# Mutations in an antibody Fv against a Syntrophorhabdus helix-turn-helix protein

A lone tyrosine is the only aromatic residue in the site examined here, a largely helical surface of aliphatic, polar and charged side chains. The target is a helix-turn-helix domain protein from an unclassified Syntrophorhabdus, and the binder is an antibody Fv.

Target sequence: MDIERNGYNLNMDRLYSVTETLKILSISRSNLYGLTKDGKIASVKLGSRTLFKESELSRFIESLNDGRKE

Starting design: VH: QVQLQESGPGLVKPSETLSLTCSISGVPIVYYGHSWIRQSPGKGLEWIGYIRLFKIPEYNPSLKSRLTISVDTSKNQFSLKITSVTAADTAVYYCASGRIRRYQYLGYWGQGTPVTVSS VL: EIVLTQSPATLSVSPGGRASLSCRASQSVSNYLSWYQQKPGQAPRLVIYGASNLYTDISPRFSGSRSGTDFNLTISRMQSGDFAVYFCQQSNSFPWTFGQGTKLEIK

Backbone model:
């Protein structure tokens, strides 16, 4: 256990481009911009590039299931 | 209309790999959790494993060493591989999916595809 | 592994009658219990999820209930399309497990 913890598996949170994120979520660019502006999806900056963490996309997908009755 | 369809060979030789694909139409695969389930003659249903995008797959421990489940978002498909098959793997295989929710359930099922493991 | 034990194995009910099917979990599954209907040659169909929630397009003649680790599916005013095999399934803990089924047949 300590070896994995101490050696840190560098499968760190993968980063996705805007284009990749649009394909993954099957949404428009304007929709993604709105979600980001409204704070519903957090982005990260790498210089001038806007990127999205895999963990954030996962959290966003999970958030869409609140309160919906089948 | 959400539809799931299994595809793959219906006959597999012992010791070889069973490989199936589930194609999903009507919804983006990313918003659903996906399972493989099998039903052998005279037995009930056996859950094989579960996958959703960005999460490590969950496998039935009885099969785990031989299983790979994966998702392909560009094709809107998810897949099953079981290596080193024996006669015990003969079954009808179902893919099933449900919205990612608090009470996870399998709301959509394929029609099932029979797979026989035989020489 | 959580074992789900269904009873009875076979239940005979006259059309128009009422059926009550039991599923007992070997340990707590909270409300993470679903019921599925399977007719010959068909895939299972979801009927009840979350112990007591009616799935979309399922008749309100179906109802589910929970008391601790004991779960019941009740079908009132039985119709010809209700005679099938019924499975309970827990999604509280991996591996997810199914009960062995109850065959509901015409008396």
């Amino acid at each position: 256990m300590d070896i994995e913890r101490n050696g840190y598996n560098l499968n760190m949170d993968r980063l996705y481009s805007v284009t990749e994120t649009l394909k993954i979520l099957s949404i428009s660019r304007s929709n993604l911009y709105g979600l980001t502006k409204d704070g519903k999806i957090a982005s990260v900056k790498l210089g001038s590039r806007t990127l999205f963490k895999e963990s954030e996309l996962s959290r966003f997908i999970e958030s869409l299931n609140d309160g919906r009755k089948e | 209309q959400v539809q799931l369809q299994e595809s793959g060979p219906g006959l597999v030789k012992p010791s070889e790999t069973l490989s199936l694909t589930c194609s999903i139409s009507g919804v983006p695969i990313v918003y659903y959790g996906h399972s493989w389930i099998r039903q052998s003659p005279g037995k009930g249903l056996e859950w094989i494993g579960y996958i959703r995008l960005f999460k490590i797959p969950e496998y039935n421990p009885s099969l785990k060493s031989r299983l790979t489940i994966s998702v392909d978002t560009s094709k809107n498909q998810f897949s099953l591989k079981i290596t080193s098959v024996t006669a015990a793997d003969t079954a009808v295989y179902y893919c099933a999916s449900g919205r990612i929710r608090r009470y996870q359930y399998l709301g959509y099922w394929g029609q099932g595809t029979p797979v026989t493991v035989s020489s | 592994e959580i074992v789900l034990t269904q009873s009875p194995a076979t239940l005979s009910v006259s059309p128009g009658g009422r059926a009550s099917l039991s599923c007992r979990a070997s340990q707590s599954v909270s409300n993470y219990l679903s019921w599925y209907q399977q007719k010959p040659g068909q895939a299972p169909r979801l009927v009840i999820y979350g112990a007591s929630n009616l799935y979309t397009d399922i008749s309100p003649r179906f109802s589910g209930s929970r008391s601790g680790t004991d779960f019941n599916l009740t079908i009132s005013r039985m119709q010809s399309g209700d005679f099938a095999v019924y499975f309970c399934q827990q999604s509280n803990s991996f591996p997810w497990t199914f009960g062995q089924g109850t065959k509901l047949e015409i008396k």

All structures and outcomes here come from computation, not measurement. Numbering is sequential along each chain. Binder residues are marked VH or VL, and unmarked residues belong to the target. Each variant is made from, and compared with, the best design so far, called the template.

## VH Y31I + VH F54Y + VL Y49F

VH Tyr31 hydrogen-bonds to the target's Leu25 backbone and lies against Leu25, Ile61 and Leu64. VH Phe54 sits among Tyr16, Ile24, Glu54, Leu57, Ser58 and Ile61, while the framework residue VL Tyr49 bonds to the Glu70 backbone.

With these mutations, predicted binding suffers greatly. No reliable pose emerges, so the cause is uncertain, but the variant removes two hydrogen-bonding tyrosine hydroxyls and adds one in a largely nonpolar pocket.

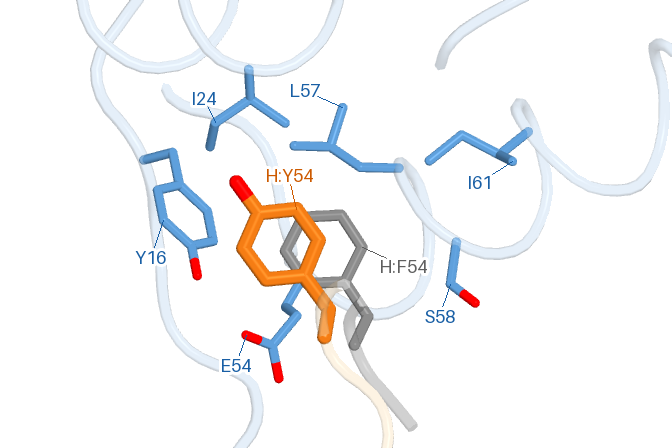
VH F54Y is overlaid on the template's pose, with the old side chain gray, the new one orange and target residues, including Tyr16, Ile24 and Ile61, blue. Each close-up shows one of several predicted models, with close polar atoms joined by dashes; the description keeps to bonds found in a majority of the models.

## VH R52F + VH F54M + VL Y49F

In CDR-H2, VH Arg52 forms a salt bridge with Glu62 and VH Phe54 occupies the pocket beside Tyr16. VL Tyr49 bonds to Glu70.

The combination likely makes the Fv a far looser binder than the template. It cannot be placed with confidence, perhaps because a charge pair and a rigid pocket-filling ring disappear together.

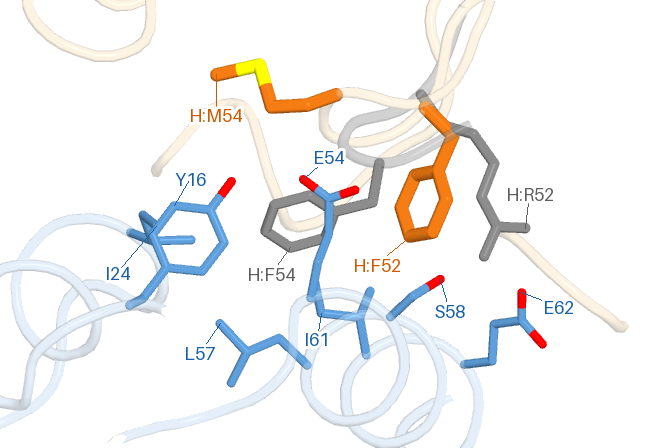
VH R52F + VH F54M is overlaid on the template's pose near target Tyr16, Ile61 and Glu62.

## VH Y31K + VH F54T

Both original rings touch Ile61, with VH Tyr31 also covering Leu25 and Leu64, and VH Phe54 reaching Ile24 and Leu57.

This variant is predicted to be much less able to bind the target. Its pose is unresolved. A charged lysine and a small, polar threonine are plausibly poor partners for these aliphatic residues.

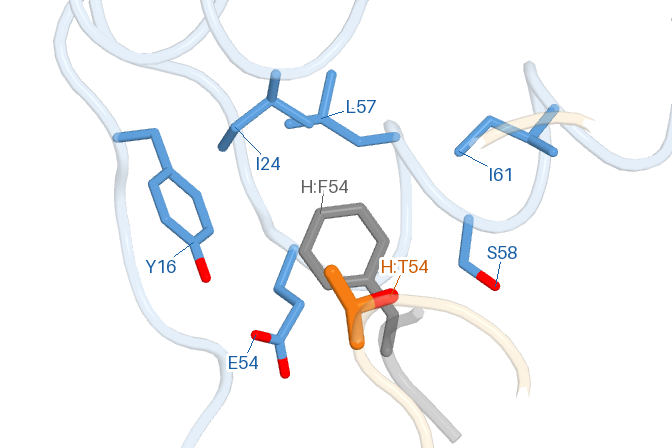
VH F54T is overlaid on the template's pose among target Ile24, Leu57 and Ile61.

## VH P28A + VH Q104S + VH Y105P

VH Pro28, in CDR-H1, rests on Ser26. In CDR-H3, VH Gln104 has no persistent target contact and VH Tyr105 hydrogen-bonds to Glu70.

Computed binding is about flat against the template, which is retained. VH Ala28 only grazes Ser26, and neither VH Ser104 nor VH Pro105 engages the target steadily. The lost contacts appear to contribute little in this pose.

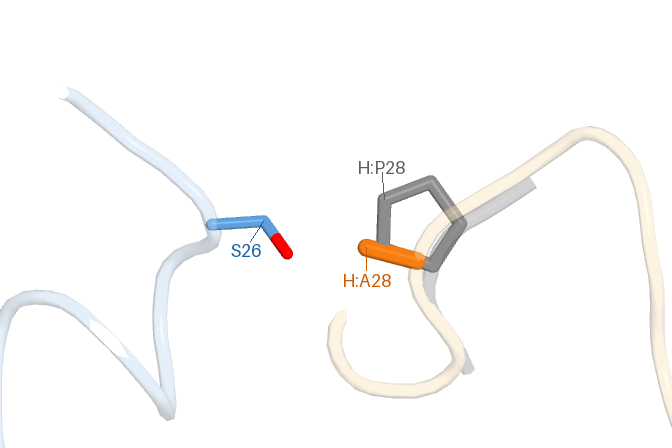
VH P28A is shown beside target Ser26.

## VH V30A + VH F54I

VH Val30, in CDR-H1, contacts Ile24 and Ile61, two residues that also line the pocket around VH Phe54.

Given these mutations, the variant is expected to fall far short of the template. No dependable pose is found. Shrinking both side chains probably leaves their shared hydrophobic patch poorly covered.

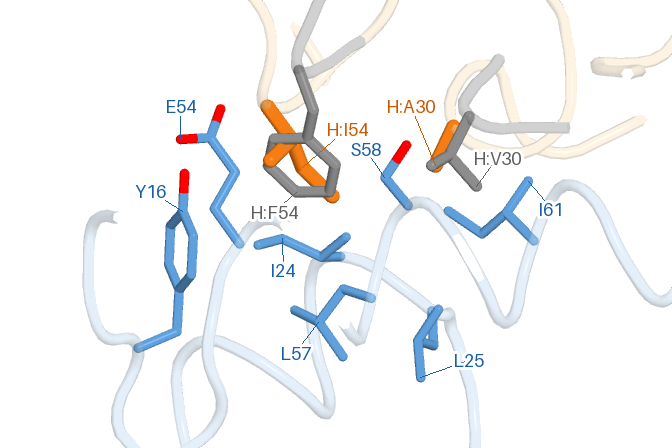
VH V30A + VH F54I is shown with target Tyr16, Ile24, Leu25 and Ile61.

## VH R52G + VH K55I + VH R99T

VH Arg52 and VH Lys55 both form salt bridges with Glu62, whereas VH Arg99 lies near the like-charged Arg68.

On removal of these three positive charges, modelled binding suffers severely, and the Fv has no clear placement. Any relief of repulsion near Arg68 seems outweighed, possibly by the loss of both partners of Glu62.

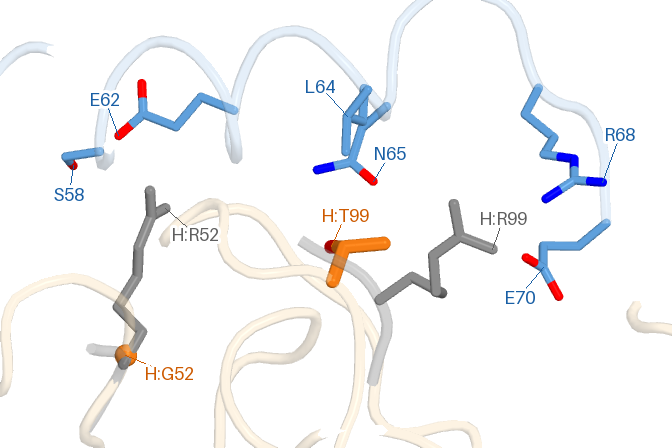
VH R52G + VH R99T is overlaid on the template's pose near target Ser58, Glu62 and Arg68.

## VH Y31A + VH I100L + VH Y105F

VH Tyr31 bonds to the Leu25 backbone and covers nearby aliphatic residues. VH Ile100 leans on Asn65, and VH Tyr105 bonds to Glu70.

These mutations likely yield a much looser binder, for which no trustworthy pose is available. Because losing VH Tyr105 is tolerated in an earlier variant, suspicion falls on the other two changes, especially removal of the VH Tyr31 ring, although neither is isolated.

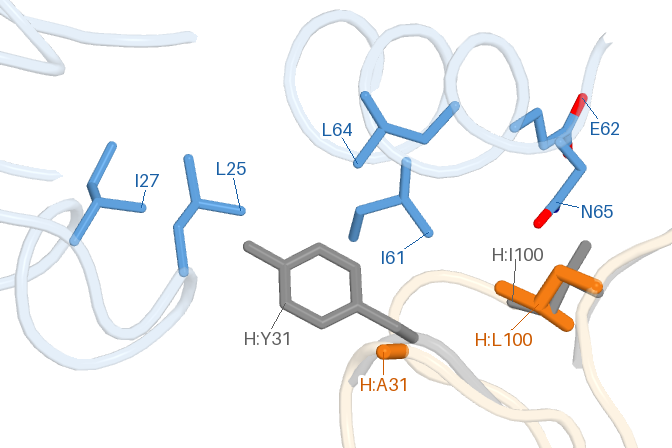
VH Y31A + VH I100L is overlaid on the template's pose near target Leu25, Ile61, Leu64 and Asn65.

## VL Y49I

VL Tyr49 reaches from the framework to hydrogen-bond with the backbone of Glu70, the last residue of the target sequence.

The variant is predicted to leave the Fv about as able to bind as before, and it is not carried forward. VL Ile49 makes no lasting contact. Elsewhere, VH Arg52 gains a hydrogen bond to Ser58, VH Arg99 no longer sits near Arg68, and VH Ile100 loses its packing against Asn65. The Glu70 bond therefore seems dispensable, or is offset by these adjustments.

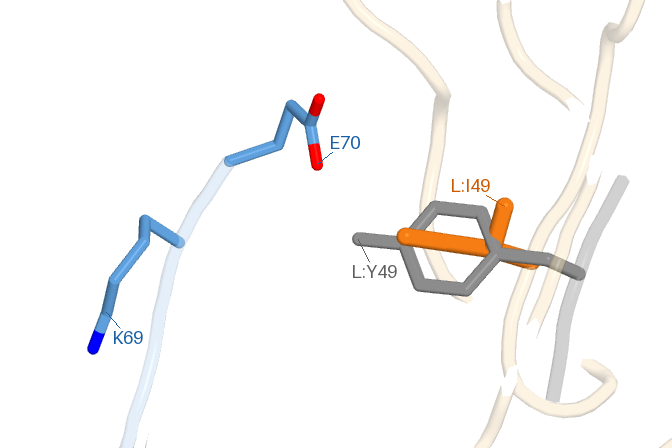
VL Y49I is shown beside target Lys69 and Glu70.

## VH F54G + VH R101Y + VL Y55Q

VH Phe54 fills the pocket beside Tyr16, VH Arg101 bonds to the Arg68 backbone, and VL Tyr55 brushes Glu70.

Predicted binding is sharply down against the template, with no credible pose. Glycine would leave the pocket empty, a likely cause, though the other mutations may contribute.

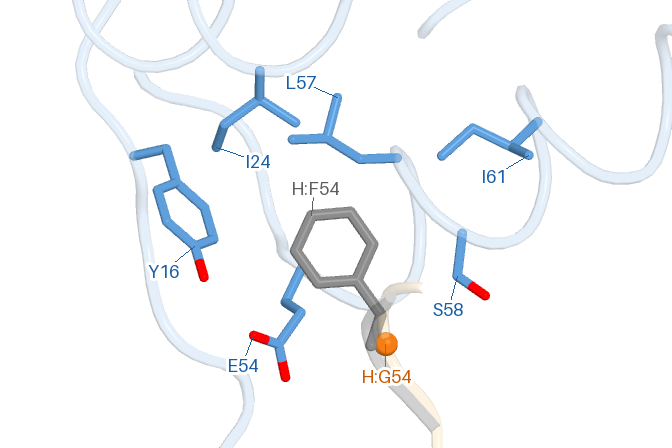
VH F54G is overlaid on the template's pose among target Tyr16, Leu57 and Ile61.

## VL T56D

VL Thr56, in CDR-L2, makes only marginal contact with Glu70.

Given this mutation, the variant is expected to roughly equal the template, which remains the starting design. VL Asp56 has no stable contact, and VH Arg99 is no longer close to Arg68. The position is probably too peripheral for the added charge to matter.

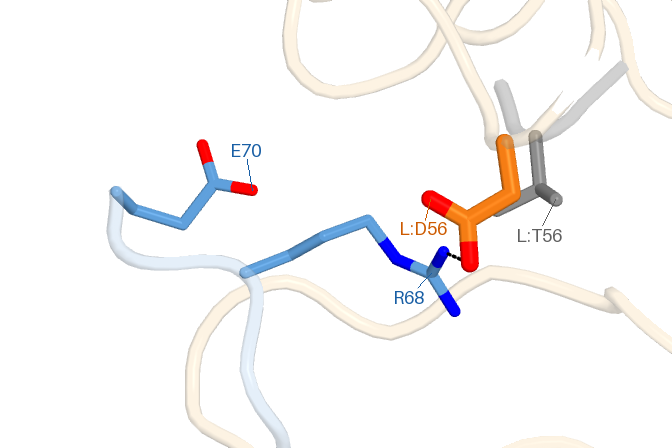
VL T56D is shown with target Arg68 and Glu70.

## VH L53F + VL Y49R

VH Leu53, in CDR-H2, scarcely reaches Ile24, and VL Tyr49 bonds to the Glu70 backbone.

With this pair, predicted binding improves, and the variant becomes the template. VH Phe53 now packs against Ile24, while VL Arg49 only skims Arg68. The pose shifts, and VH Ile100 trades its packing on Asn65 for Ile61. The larger ring plausibly extends the hydrophobic interface, but neither mutation is tested alone.

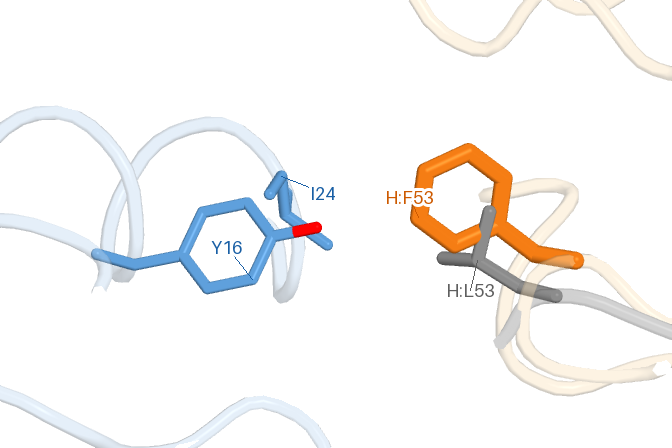
VH L53F is shown beside target Tyr16 and Ile24.

## VH P28Y + VH R99K + VH Y105F

In the new template, VH Pro28 rests on Ser26, VH Arg99 lightly touches Leu64, and VH Tyr105 has no consistent contact.

These mutations likely make the Fv a tighter binder, and all three are carried forward. VH Tyr28 keeps the Ser26 contact and adds a hydrogen bond to the Ile24 backbone, which proline cannot donate. VH Lys99 lies against Asn65, while VH Phe105 remains unengaged. The pose shifts again: VH Arg52 gains a bond to the Ser58 backbone but loses packing against Glu62, and VH Val30 leaves Ile61. The added contacts may together explain the gain.

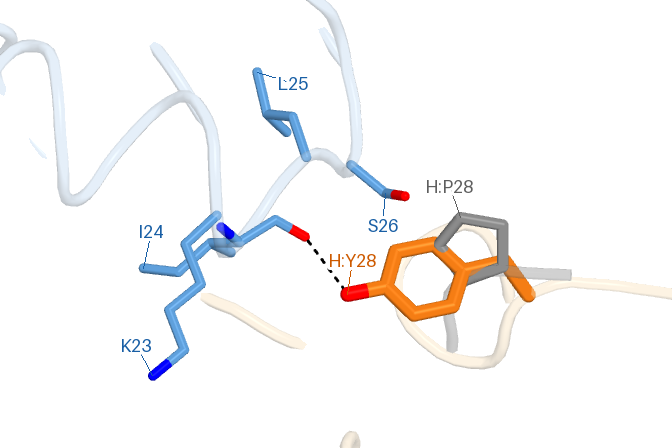
VH P28Y is shown with target Lys23, Ile24, Leu25 and Ser26.

## VH R52K + VH R102Y

VH Arg52 hydrogen-bonds to both the backbone and the side chain of Ser58 and forms a salt bridge with Glu62. VH Arg102 only grazes Glu62 and Asp66.

The variant is predicted to be far less able to bind, and its placement is uncertain. Lysine keeps the charge but may not reproduce the multiple hydrogen bonds of arginine's guanidinium group. Losing the VH Arg102 charge near two acidic residues could also matter.

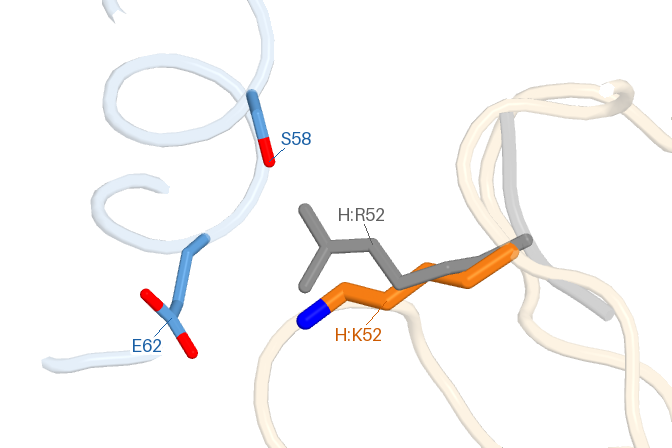
VH R52K is overlaid on the template's pose beside target Ser58 and Glu62.

## VH I100V

VH Ile100, in CDR-H3, sits against Ile61 and Glu62, and its backbone hydrogen-bonds to Asn65.

Computed binding is up against the template, and the mutation is kept. VH Val100 makes the same contacts with one carbon fewer, and VH Tyr28 gains packing against Ile24. The smaller side chain may let the Fv settle more closely, but its own contacts do not explain the improvement.

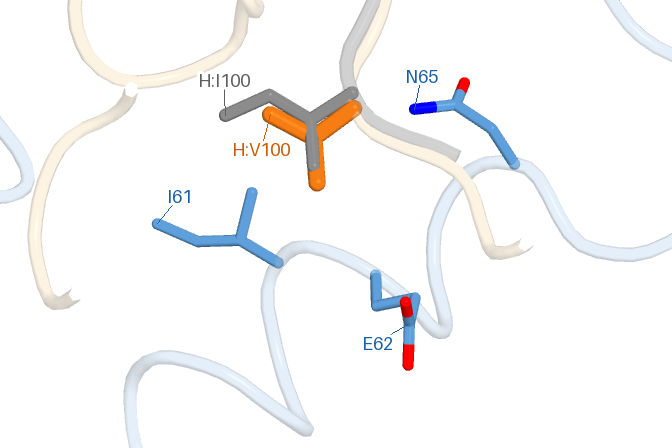
VH I100V is shown with target Ile61, Glu62 and Asn65.

## VH F54Y + VL Y55V + VL T56P

The pocket around VH Phe54 now includes Leu25. VL Tyr55 lies against Glu70, which VL Thr56 just reaches.

Given these mutations, the variant is expected to fall far below the template, and no convincing pose results. Both variants containing VH F54Y fare badly, suggesting that the pocket disfavors a hydroxyl, though each carries other mutations.

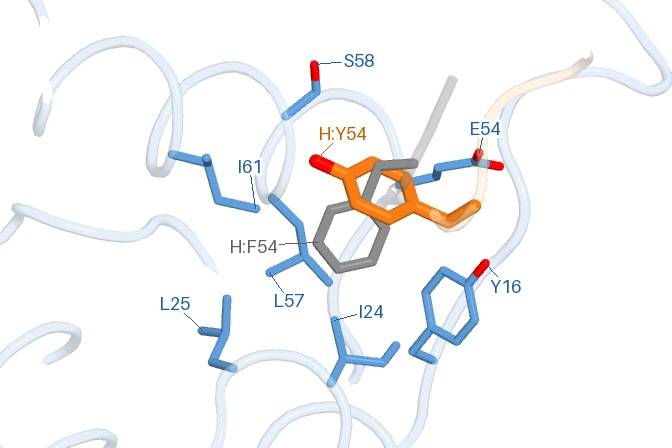
VH F54Y is shown among target Tyr16, Ile24, Leu25 and Leu57.

## VH R52N + VH K99L + VH R101D

VH Arg52 bonds to Ser58, and VH Lys99 contacts Asn65 and Glu70. VH Arg101 rests on Asn65 and bonds to its backbone.

With these replacements, modelled binding suffers heavily, leaving no well-defined pose. Removing three positive charges and adding a negative one probably suits the region around Glu62 and Glu70 poorly, and it may also cost hydrogen bonds.

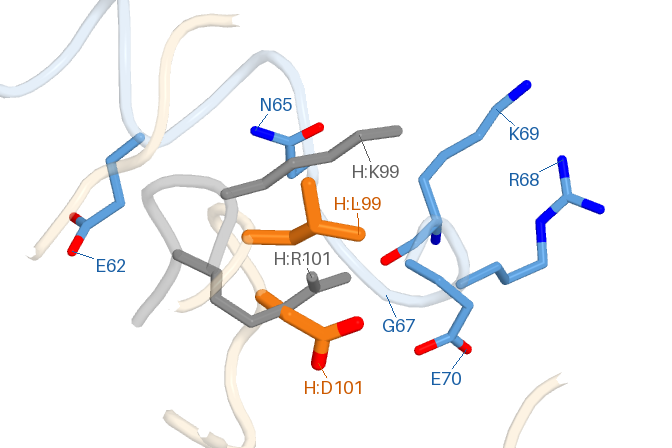
VH K99L + VH R101D is overlaid on the template's pose near target Glu62, Asn65 and Glu70.

## VH F54L

VH Phe54 contacts Tyr16, Ile24, Leu25, Glu54, Leu57, Ser58 and Ile61 of the target.

This mutation likely makes the Fv a looser binder, and the template stands. VH Leu54 retains only Glu54, Leu57 and Ser58. VH Val30 also loses Ile24, although VH Tyr28 gains a bond to the Lys23 backbone. As the only isolated change at this position, it suggests that hydrophobicity alone is insufficient and that the pocket favors the reach and flat shape of a phenyl ring.

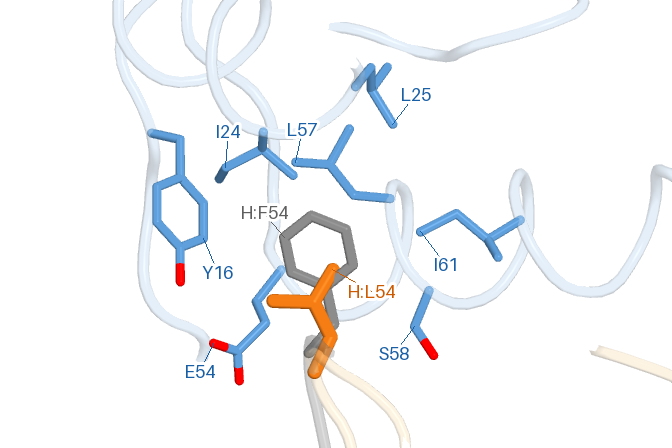
VH F54L is shown among target Tyr16, Ile24, Glu54, Leu57 and Ser58.

## The final design

The best design is the VH I100V variant, which carries VH P28Y + VH L53F + VH R99K + VH I100V + VH Y105F + VL Y49R. It is predicted to bind far better than the starting design, and its interface is modelled with confidence.

Final sequence: VH: QVQLQESGPGLVKPSETLSLTCSISGVYIVYYGHSWIRQSPGKGLEWIGYIRFFKIPEYNPSLKSRLTISVDTSKNQFSLKITSVTAADTAVYYCASGKVRRYQFLGYWGQGTPVTVSS VL: EIVLTQSPATLSVSPGGRASLSCRASQSVSNYLSWYQQKPGQAPRLVIRGASNLYTDISPRFSGSRSGTDFNLTISRMQSGDFAVYFCQQSNSFPWTFGQGTKLEIK

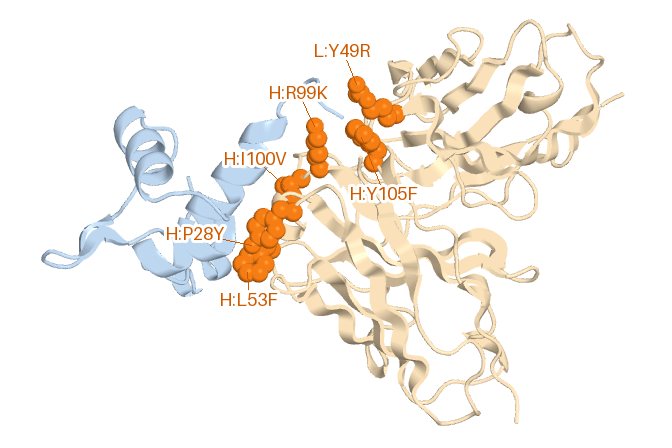
The final complex is shown with the target pale blue, the binder pale orange and side chains that differ from the start as orange spheres.

## What the target wants from a binder

The predictions favor aromatic cover for the target's aliphatic patch. VH Phe54 fills the pocket between Tyr16, Ile24, Leu57 and Ile61, while VH Phe53 and VH Val30 flank Ile24. VH Tyr28 and VH Tyr31 combine packing with hydrogen bonds to the Ile24 and Leu25 backbones, respectively. At VH position 100, against Ile61 and Glu62, valine is preferred to isoleucine.

Around this patch, the predictions favor long, basic side chains: VH Arg52 at Ser58, VH Lys99 and VH Arg101 at Asn65, and VL Arg49 in a salt bridge with Glu70. VH Phe105 and VL Tyr55 also contact Glu70, although several changes near that residue are tolerated in the starting design.

The changes to avoid are replacing VH Phe54, VH Tyr31 or VH Arg52, and stripping positive charge from the loops facing Glu62 and Asn65. Every variant that replaces one of those three residues is predicted to bind worse, but only for VH Phe54 does a single mutation isolate the effect.